# Designing a nanobody against a Bacteroidales phosphatase-domain protein

Our target is the tyrosine specific protein phosphatases domain-containing protein from Bacteroidales.

Here is the target sequence: MNINRILALNIPDIHPAYGGVRGKTMSSRSLGYAWPVIKDVGVHTIIDLRNDGMNQRMQNLCEEYGMEYFYYPVDNRTDVVESMVSLFTEFCERIDRGGFYIACAMGLHRTDIALSTYWVFYGADKGKEPPTLKGYL

And here is the starting nanobody, numbered sequentially rather than by an antibody scheme: QLQLVESGGGLVQPGGSLRLSCEASGFTFSIGPTYWYRQAPGKQRELVAFIGVRGYTDYADSVKGRFTISRDNAKNTVYLQMNSLRPEDTAIYYCAKATIVGGLLREYWGKGTPVTVSS

Predicted structure:
């Protein structure tokens, strides 16, 4: 994935996150133009963190553009990692693989939670740097 | 409230050894990576040693082979064994811990323990 090409594109509020990018939900109609763009720069996995159930629009668009839809819902409550132990390894593997667009609704709080949990329990032991947080403080 | 307390610092001759301790209290939920930093007067703070949740360790080049970080989970304590001390190791040593609090990454620091290596 070419991060410089992504940052040169006019996609609002998109930022690097390990081997991928983070941003607003790709289910937004205002981001419909961005789907061919993120495919062209090497995104192959959409990581959906919204805790609203699997998103049909996003699944349809992933199918259209030949992308993986990975549903990993994040709750703002504590113990999210423990409640999702069966998927945590799969989530971490996708972060390590790179080529992802990760989002909750706005790409702020729940994305911060997911990336922080990855780093604290998995990525730090692989020598990864802590994530840059984007949520309100 | 999460608190980190360092101990074990003091005066030592070159070539001597010290063992620093970092005891954590007030933790209810989280285990995370732990660091030792040091800062000499008028210098930038530098990372000395690191231990991750799964036991991965790493060291600054200047201390490799002389310093060893370790952890005793039963005592909620991280140690820094410092051998073959040099005057250049003189600094205030801080422990720091990264953890998840309320779903968010937080970093906590102790107040530091001074180490003086006098020739």
């Amino acid at each position: 994935m070419n991060i410089n090409r992504i940052l040169a594109l006019n996609i609002p509020d998109i930022h690097p996150a390990y081997g991928g990018v983070r941003g607003k939900t790709m289910s937004s109609r205002s981001l419909g133009y961005a789907w061919p763009v993120i495919k062209d720069v090497g995104v192959h996995t959409i990581i959906d963190l919204r805790n609203d159930g699997m998103n049909q629009r996003m699944q349809n668009l992933c199918e259209e553009y030949g992308m993986e839809y990975f549903y990993y819902p994040v709750d703002n409550r504590t113990d999210v990692v423990e409640s999702m132990v069966s998927l945590f390894t799969e989530f971490c593997e996708r972060i390590d693989r790179g080529g992802f667009y990760i989002a909750c609704a706005m790409g702020l709080h729940r994305t911060d939670i997911a990336l922080s949990t990855y780093w604290v329990f998995y990525g730090a032991d692989k020598g990864k740097e802590p994530p840059t947080l984007k949520g309100y403080l | 409230q999460l608190q980190l307390v360092e101990s074990g610092g003091g005066l030592v001759q070159p070539g001597g050894s010290l063992r620093l301790s970092c005891e954590a209290s007030g933790f209810t939920f989280s285990i995370g990576p732990t660091y030792w930093y040091r800062q000499a007067p008028g210098k930038q703070r530098e990372l000395v040693a690191f231990i991750g949740v799964r036991g991965y360790t790493d060291y600054a080049d200047s201390v490799k082979g002389r310093f060893t970080i370790s952890r005793d989970n039963a005592k909620n304590t991280v140690y820094l064994q410092m051998n073959s001390l040099r005057p250049e190791d003189t600094a205030i040593y801080y422990c720091a811990k990264a953890t998840i609090v309320g779903g968010l990454l937080r970093e906590y620091w102790g107040k530091g323990t001074p180490v003086t290596v006098s020739s």

Every structure and binding change we discuss is a computed prediction, with nothing measured in the lab.

## 1. Y56F and L105F

We begin with two nanobody substitutions, Y56F in CDR2 and L105F in CDR3, and the mutant ranks level with the start. Without its hydroxyl, position 56 still lies against target D125 and hydrogen-bonds to it through the backbone. F105 keeps leucine's contact with target W119 and adds the target's S116, P130 and P131. The extra contact brings no net gain, so the starting design remains our best so far, the incumbent.

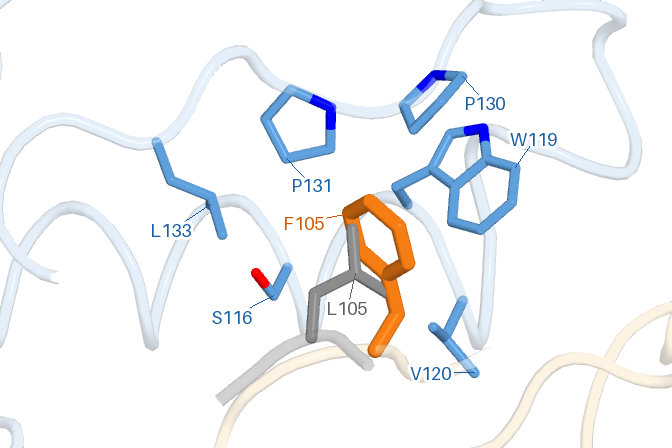
L105F, with the old side chain in gray, the new one in orange, and target residues including S116, W119, P130 and P131 in blue. The close-ups each come from a single predicted structure, whose polar contacts are dashed; the text goes by what most predictions agree on, which may be fewer bonds.

## 2. F50N and G102A

Next come F50N in CDR2 and G102A in CDR3, and predicted affinity falls sharply. In the incumbent, F50 rests on target A124, while G102 only grazes target T78. The mutant cannot be placed reliably on the target. Trading a hydrophobic ring for a small polar amide is a plausible cause, but we cannot separate the two substitutions.

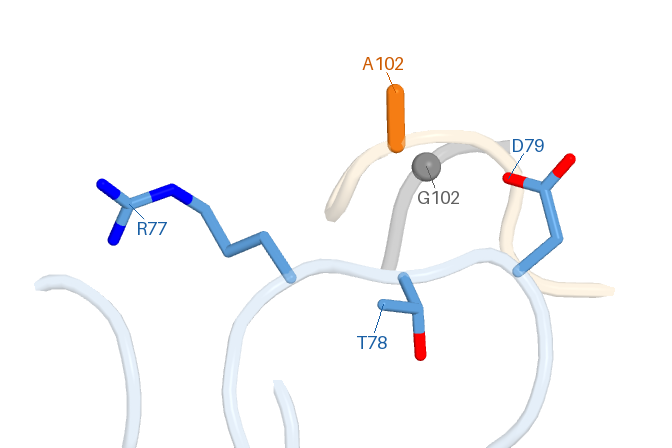
G102A, shown with target R77, T78 and D79.

## 3. I100V

Shortening a CDR3 side chain with I100V is predicted to be tolerated. Valine meets target S116 and V120 just as isoleucine does, so this patch seems to accept a slightly smaller hydrophobic residue. With nothing gained, we keep the incumbent.

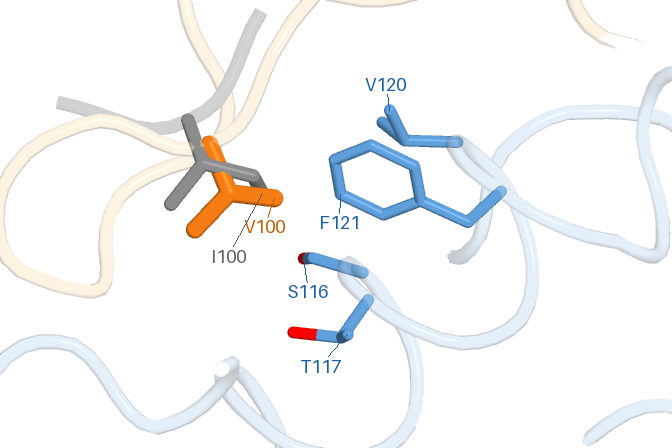
I100V, shown with target S116, T117, V120 and F121.

## 4. P33Y and G52T

Combining P33Y in CDR1 with G52T in CDR2 is predicted to be severely damaging. The incumbent's P33 nestles against target W119, V120 and A124, and its G52 just reaches target D125. No dependable binding arrangement emerges for the mutant. Both substitutions add bulk close to the target, so crowding at either site could be responsible.

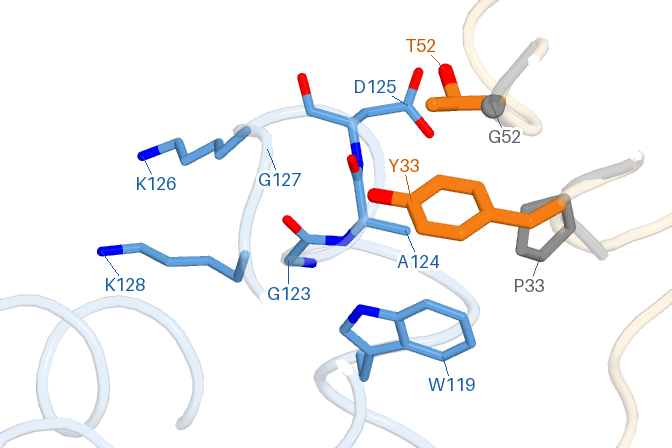
P33Y and G52T laid onto the incumbent's pose, with target residues including W119, A124 and D125.

## 5. G52K

Now we change that CDR2 glycine alone, with G52K, and the mutant ranks far lower. Its placement is again uncertain. Glycine makes little contact itself, but it directly precedes nanobody residues 53 to 56, whose backbone hydrogen-bonds to target D125. A side chain here probably crowds or reshapes that loop, which would also fit the threonine mutant.

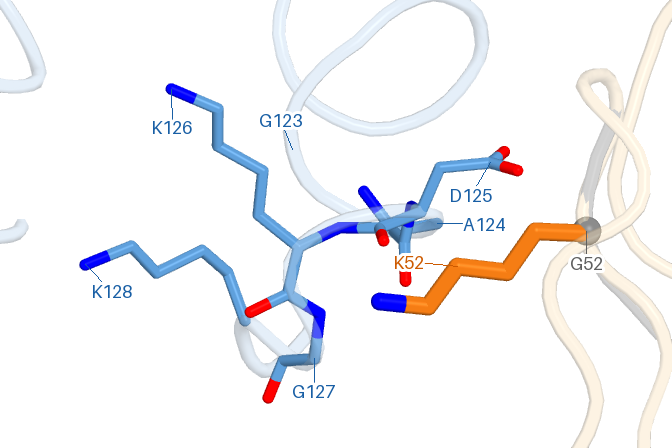
G52K laid onto the incumbent's pose, with target residues G123 through K128.

## 6. Y56L

With Y56L in CDR2, predicted affinity falls. Tyrosine lies against target D125, whereas the leucine mutant gives no trustworthy pose. Recall that phenylalanine is tolerated here alongside L105F. That suggests a flat aromatic ring offers something a branched hydrophobic side chain does not.

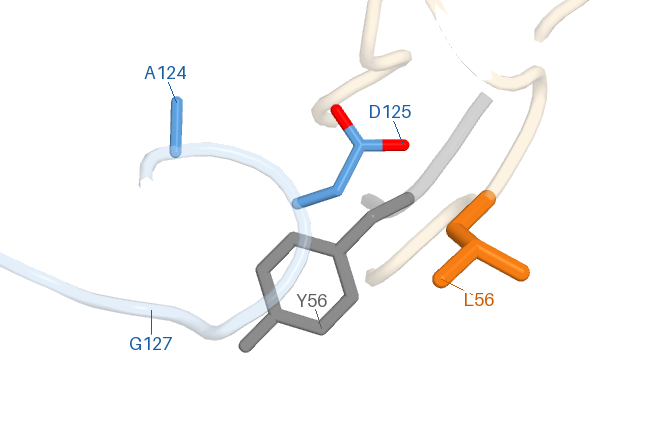
Y56L, shown with target A124, D125 and G127.

## 7. R54K and D58K

Two CDR2 substitutions, R54K and D58K, are together predicted to improve binding. K54 keeps the packing and backbone hydrogen bond with target D125, but gives up arginine's contact with target Y122 and its hydrogen bond to the backbone of target F121.

D58 has no steady partner, while K58 comes just within reach of target E129. Replacing a negative charge with a positive one near a glutamate may be what helps, although neither substitution is tested alone. This mutant becomes the incumbent.

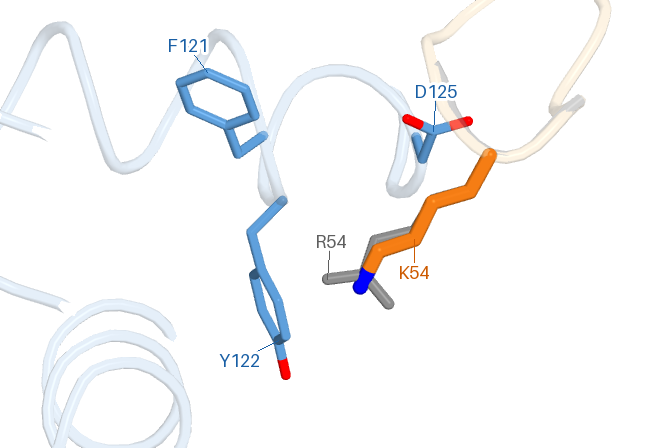
R54K, shown with target F121, Y122 and D125.

## 8. K54V and G55Y

Staying in CDR2, we try K54V with G55Y, and predicted affinity drops steeply. Both original residues hydrogen-bond to target D125 through the backbone, and the mutant finds no convincing fit. Glycine allows unusual backbone angles and beta-branched valine restricts them, so either substitution might distort the turn.

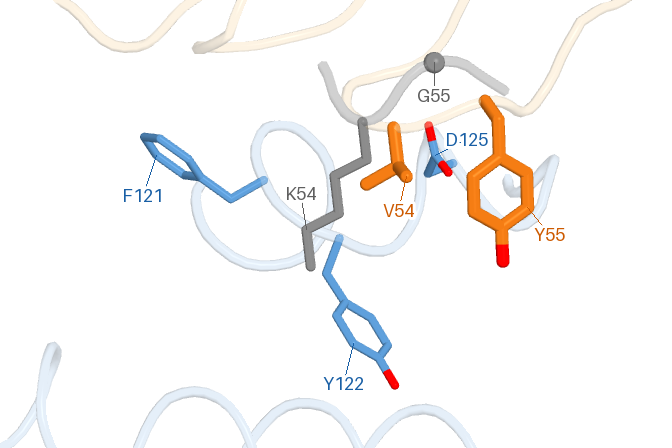
K54V and G55Y, shown with target F121, Y122 and D125.

## 9. Y56G

What if we remove a CDR2 side chain altogether, with Y56G? The mutant ranks far below the incumbent, whose tyrosine contacts target D125 and G127. Glycine could in principle make the same backbone hydrogen bond, yet no reliable complex emerges. The ring may both supply packing and steady the loop.

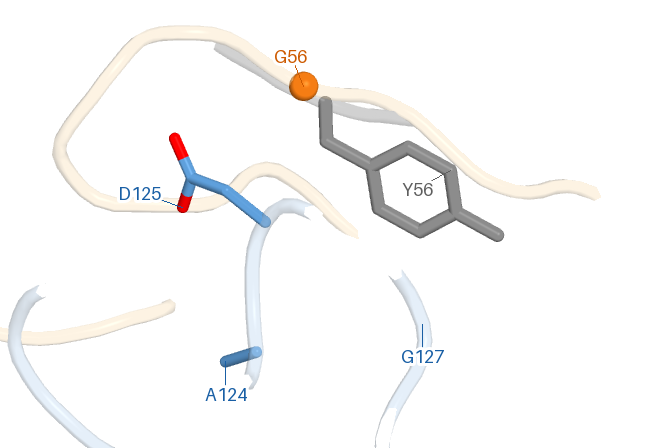
Y56G, shown with target A124, D125 and G127.

## 10. G32L and G103R

G32L in CDR1 and G103R in CDR3 leave predicted affinity essentially unchanged. Position 32 stays in only glancing contact with the target. Where G103 merely brushes target I113, arginine packs against the target's N76, R77 and I113 and hydrogen-bonds to the N76 backbone. Meanwhile, nanobody F29 takes over from I31 in touching target F121. The new contacts do not translate into a gain, and the incumbent stays.

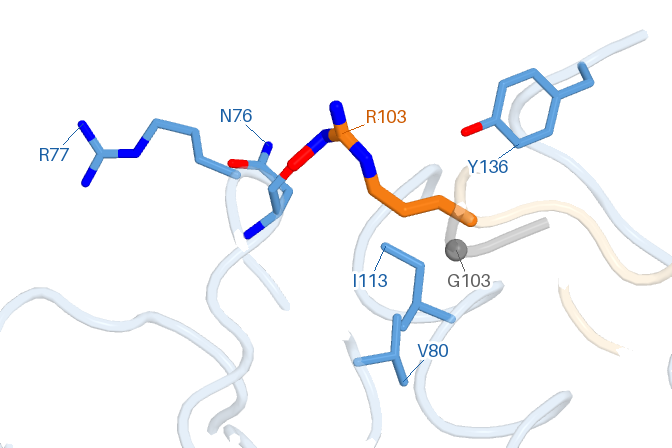
G103R, with target residues including N76, R77 and I113.

## 11. I100S and G103Y

Pairing I100S with G103Y, both in CDR3, is predicted to impair binding severely. Serine keeps the contact with target V120 but loses target S116. Y103 spreads across the target's D79, V80, M84, I113 and T117 and hydrogen-bonds to the D79 backbone. Lost hydrophobic packing at position 100 may outweigh all that, or the tyrosine may carry a cost of its own.

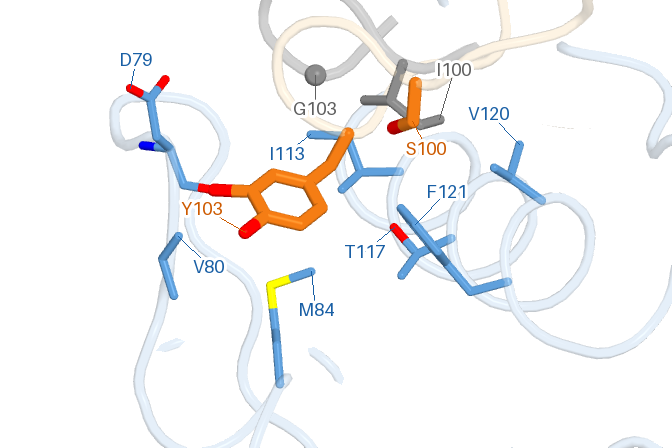
I100S and G103Y, with target residues including D79, M84, I113 and V120.

## 12. Y56K

Back in CDR2, Y56K is predicted to be strongly damaging. You might expect lysine to pair with target D125, but the mutant has no well-defined pose. That aspartate is already engaged by the nanobody backbone, and a flexible charged chain apparently cannot replace the ring lying against target D125 and G127.

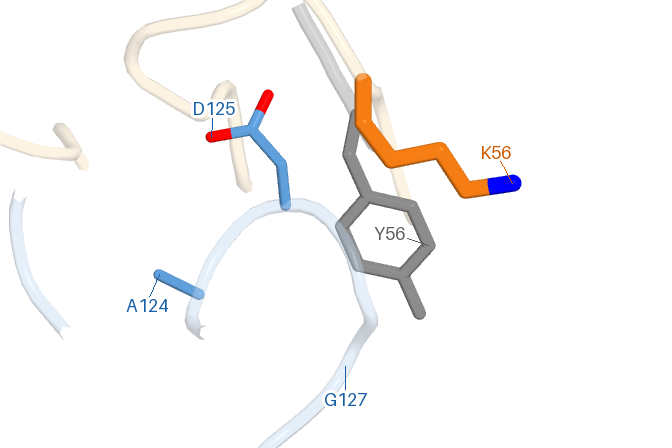
Y56K, shown with target A124, D125 and G127.

## 13. G103S

The CDR3 mutant G103S ranks about the same as the incumbent. Serine makes firmer contact with target I113 than glycine does, and nanobody I100 picks up target T117. As with arginine, position 103 seems to have room for a side chain without rewarding it, so we keep glycine.

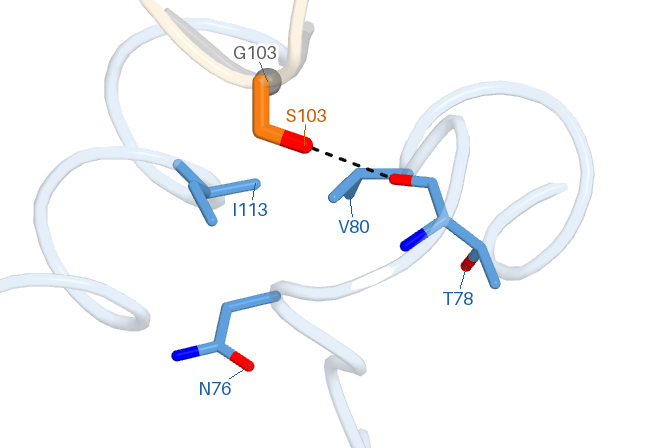
G103S, shown with target N76, T78, V80 and I113.

## 14. V53I

We lengthen a CDR2 side chain with V53I, and predicted affinity rises. The backbone hydrogen bond to target D125 survives, and isoleucine now reaches target F121. Since this substitution comes alone, it earns the credit, most likely for adding hydrophobic packing against that ring without disturbing the loop. We have a new incumbent.

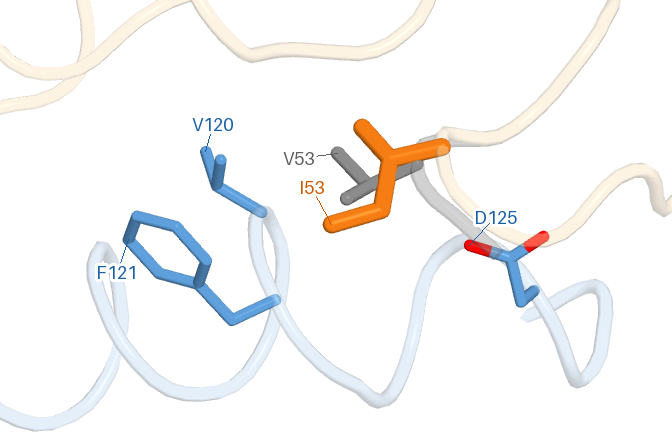
V53I, shown with target V120, F121 and D125.

## 15. K54I

Putting isoleucine next door, with K54I, is predicted to impair binding. Like lysine, it touches target D125 and hydrogen-bonds to it through the backbone, so the contacts do not explain the loss. Perhaps a long, positively charged side chain suits this acidic neighborhood better than a beta-branched hydrophobic one.

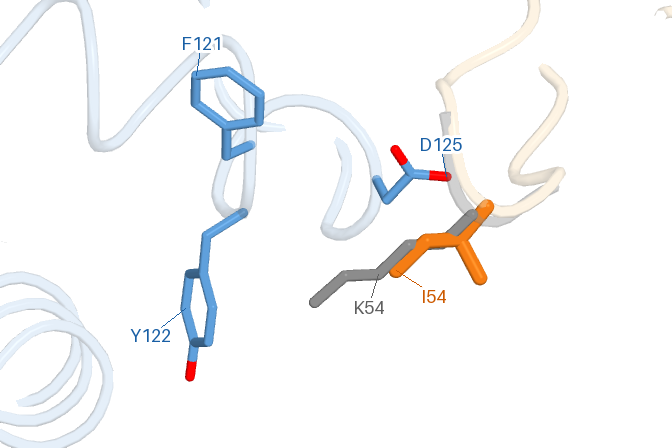
K54I, shown with target F121, Y122 and D125.

## 16. I53W and Y56N

The CDR2 mutant carrying I53W and Y56N ranks lower. Tryptophan retains isoleucine's contacts with target F121 and D125. Asparagine adds a hydrogen bond to target D125 but loses target G127. Removing the ring at position 56 fits our earlier losses there, though the bulk of tryptophan could also contribute.

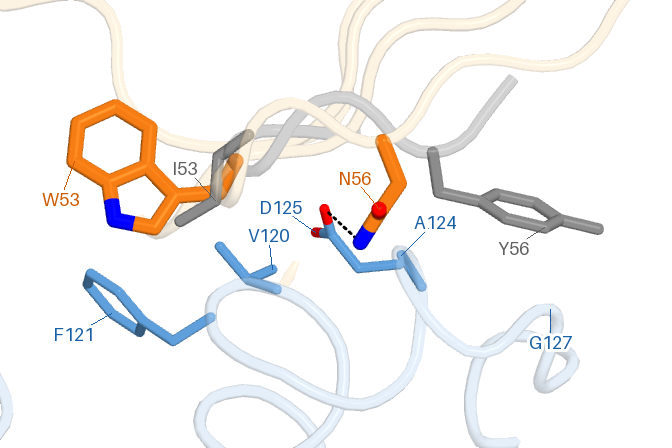
I53W and Y56N, with target residues including F121, D125 and G127.

## 17. I100L and G102E

In CDR3, I100L with G102E is predicted to be advantageous. Leucine holds on to target S116 and V120 and extends to target F121. Position 102 stays peripheral, trading a light touch on target R77 for one on target I113. Elsewhere, nanobody K54 gains a hydrogen bond to the backbone of target F121, while nanobody P33 loses target V120. Leucine's fit is a tempting explanation, but it is not isolated, and we carry both substitutions forward.

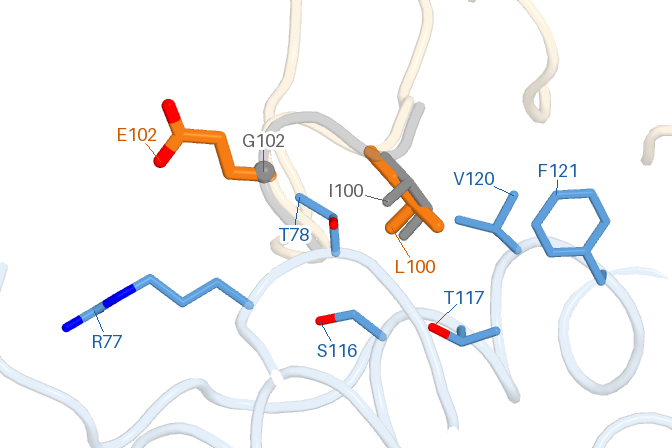
I100L and G102E, with target residues including R77, S116, V120 and F121.

## What this target wants from a binder

Our best design combines V53I, R54K, D58K, I100L and G102E. It ranks far higher than the start, and its interface is modelled with confidence.

Here is its sequence: QLQLVESGGGLVQPGGSLRLSCEASGFTFSIGPTYWYRQAPGKQRELVAFIGIKGYTKYADSVKGRFTISRDNAKNTVYLQMNSLRPEDTAIYYCAKATLVEGLLREYWGKGTPVTVSS

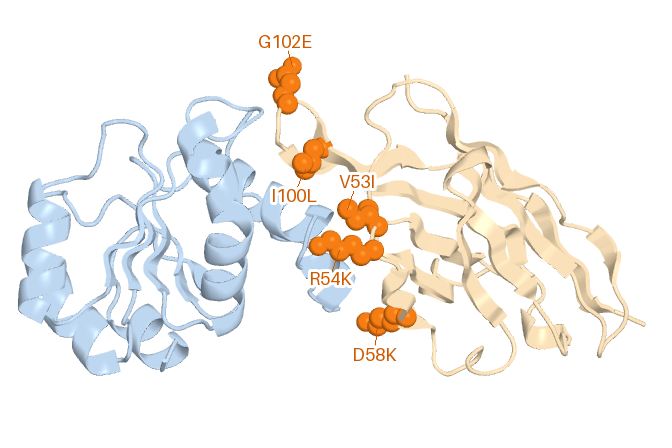
The final complex, with the target in pale blue, the nanobody in pale orange, and side chains that differ from the start as orange spheres.

The predictions favor a CDR2 loop that holds target D125 through the backbone of nanobody residues 53 to 56. Around that anchor, they favor keeping glycines at 52 and probably 55, with isoleucine at 53 against target F121, a positive side chain at 54 and an aromatic ring at 56. Nanobody K58 forms a salt bridge with target E129 in the final model.

They also favor hydrophobic cover for the neighboring target helix. The nanobody's P33, F50, A98 and L105 gather around target W119, its L100 spans target S116, V120 and F121, and its L104 rests on target D112 and I113.

What should we avoid? The predictions argue against bulk at nanobody position 52, beta-branched hydrophobic residues at 54 and losing the ring at 56. P33Y, F50N, G55Y and I100S are suspect too, although each appears only in a pair. Extra contacts from positions 103 and 105 bring no evident gain, so the favored approach is to preserve the loop around target D125 and make modest adjustments to the packing and charge beside it.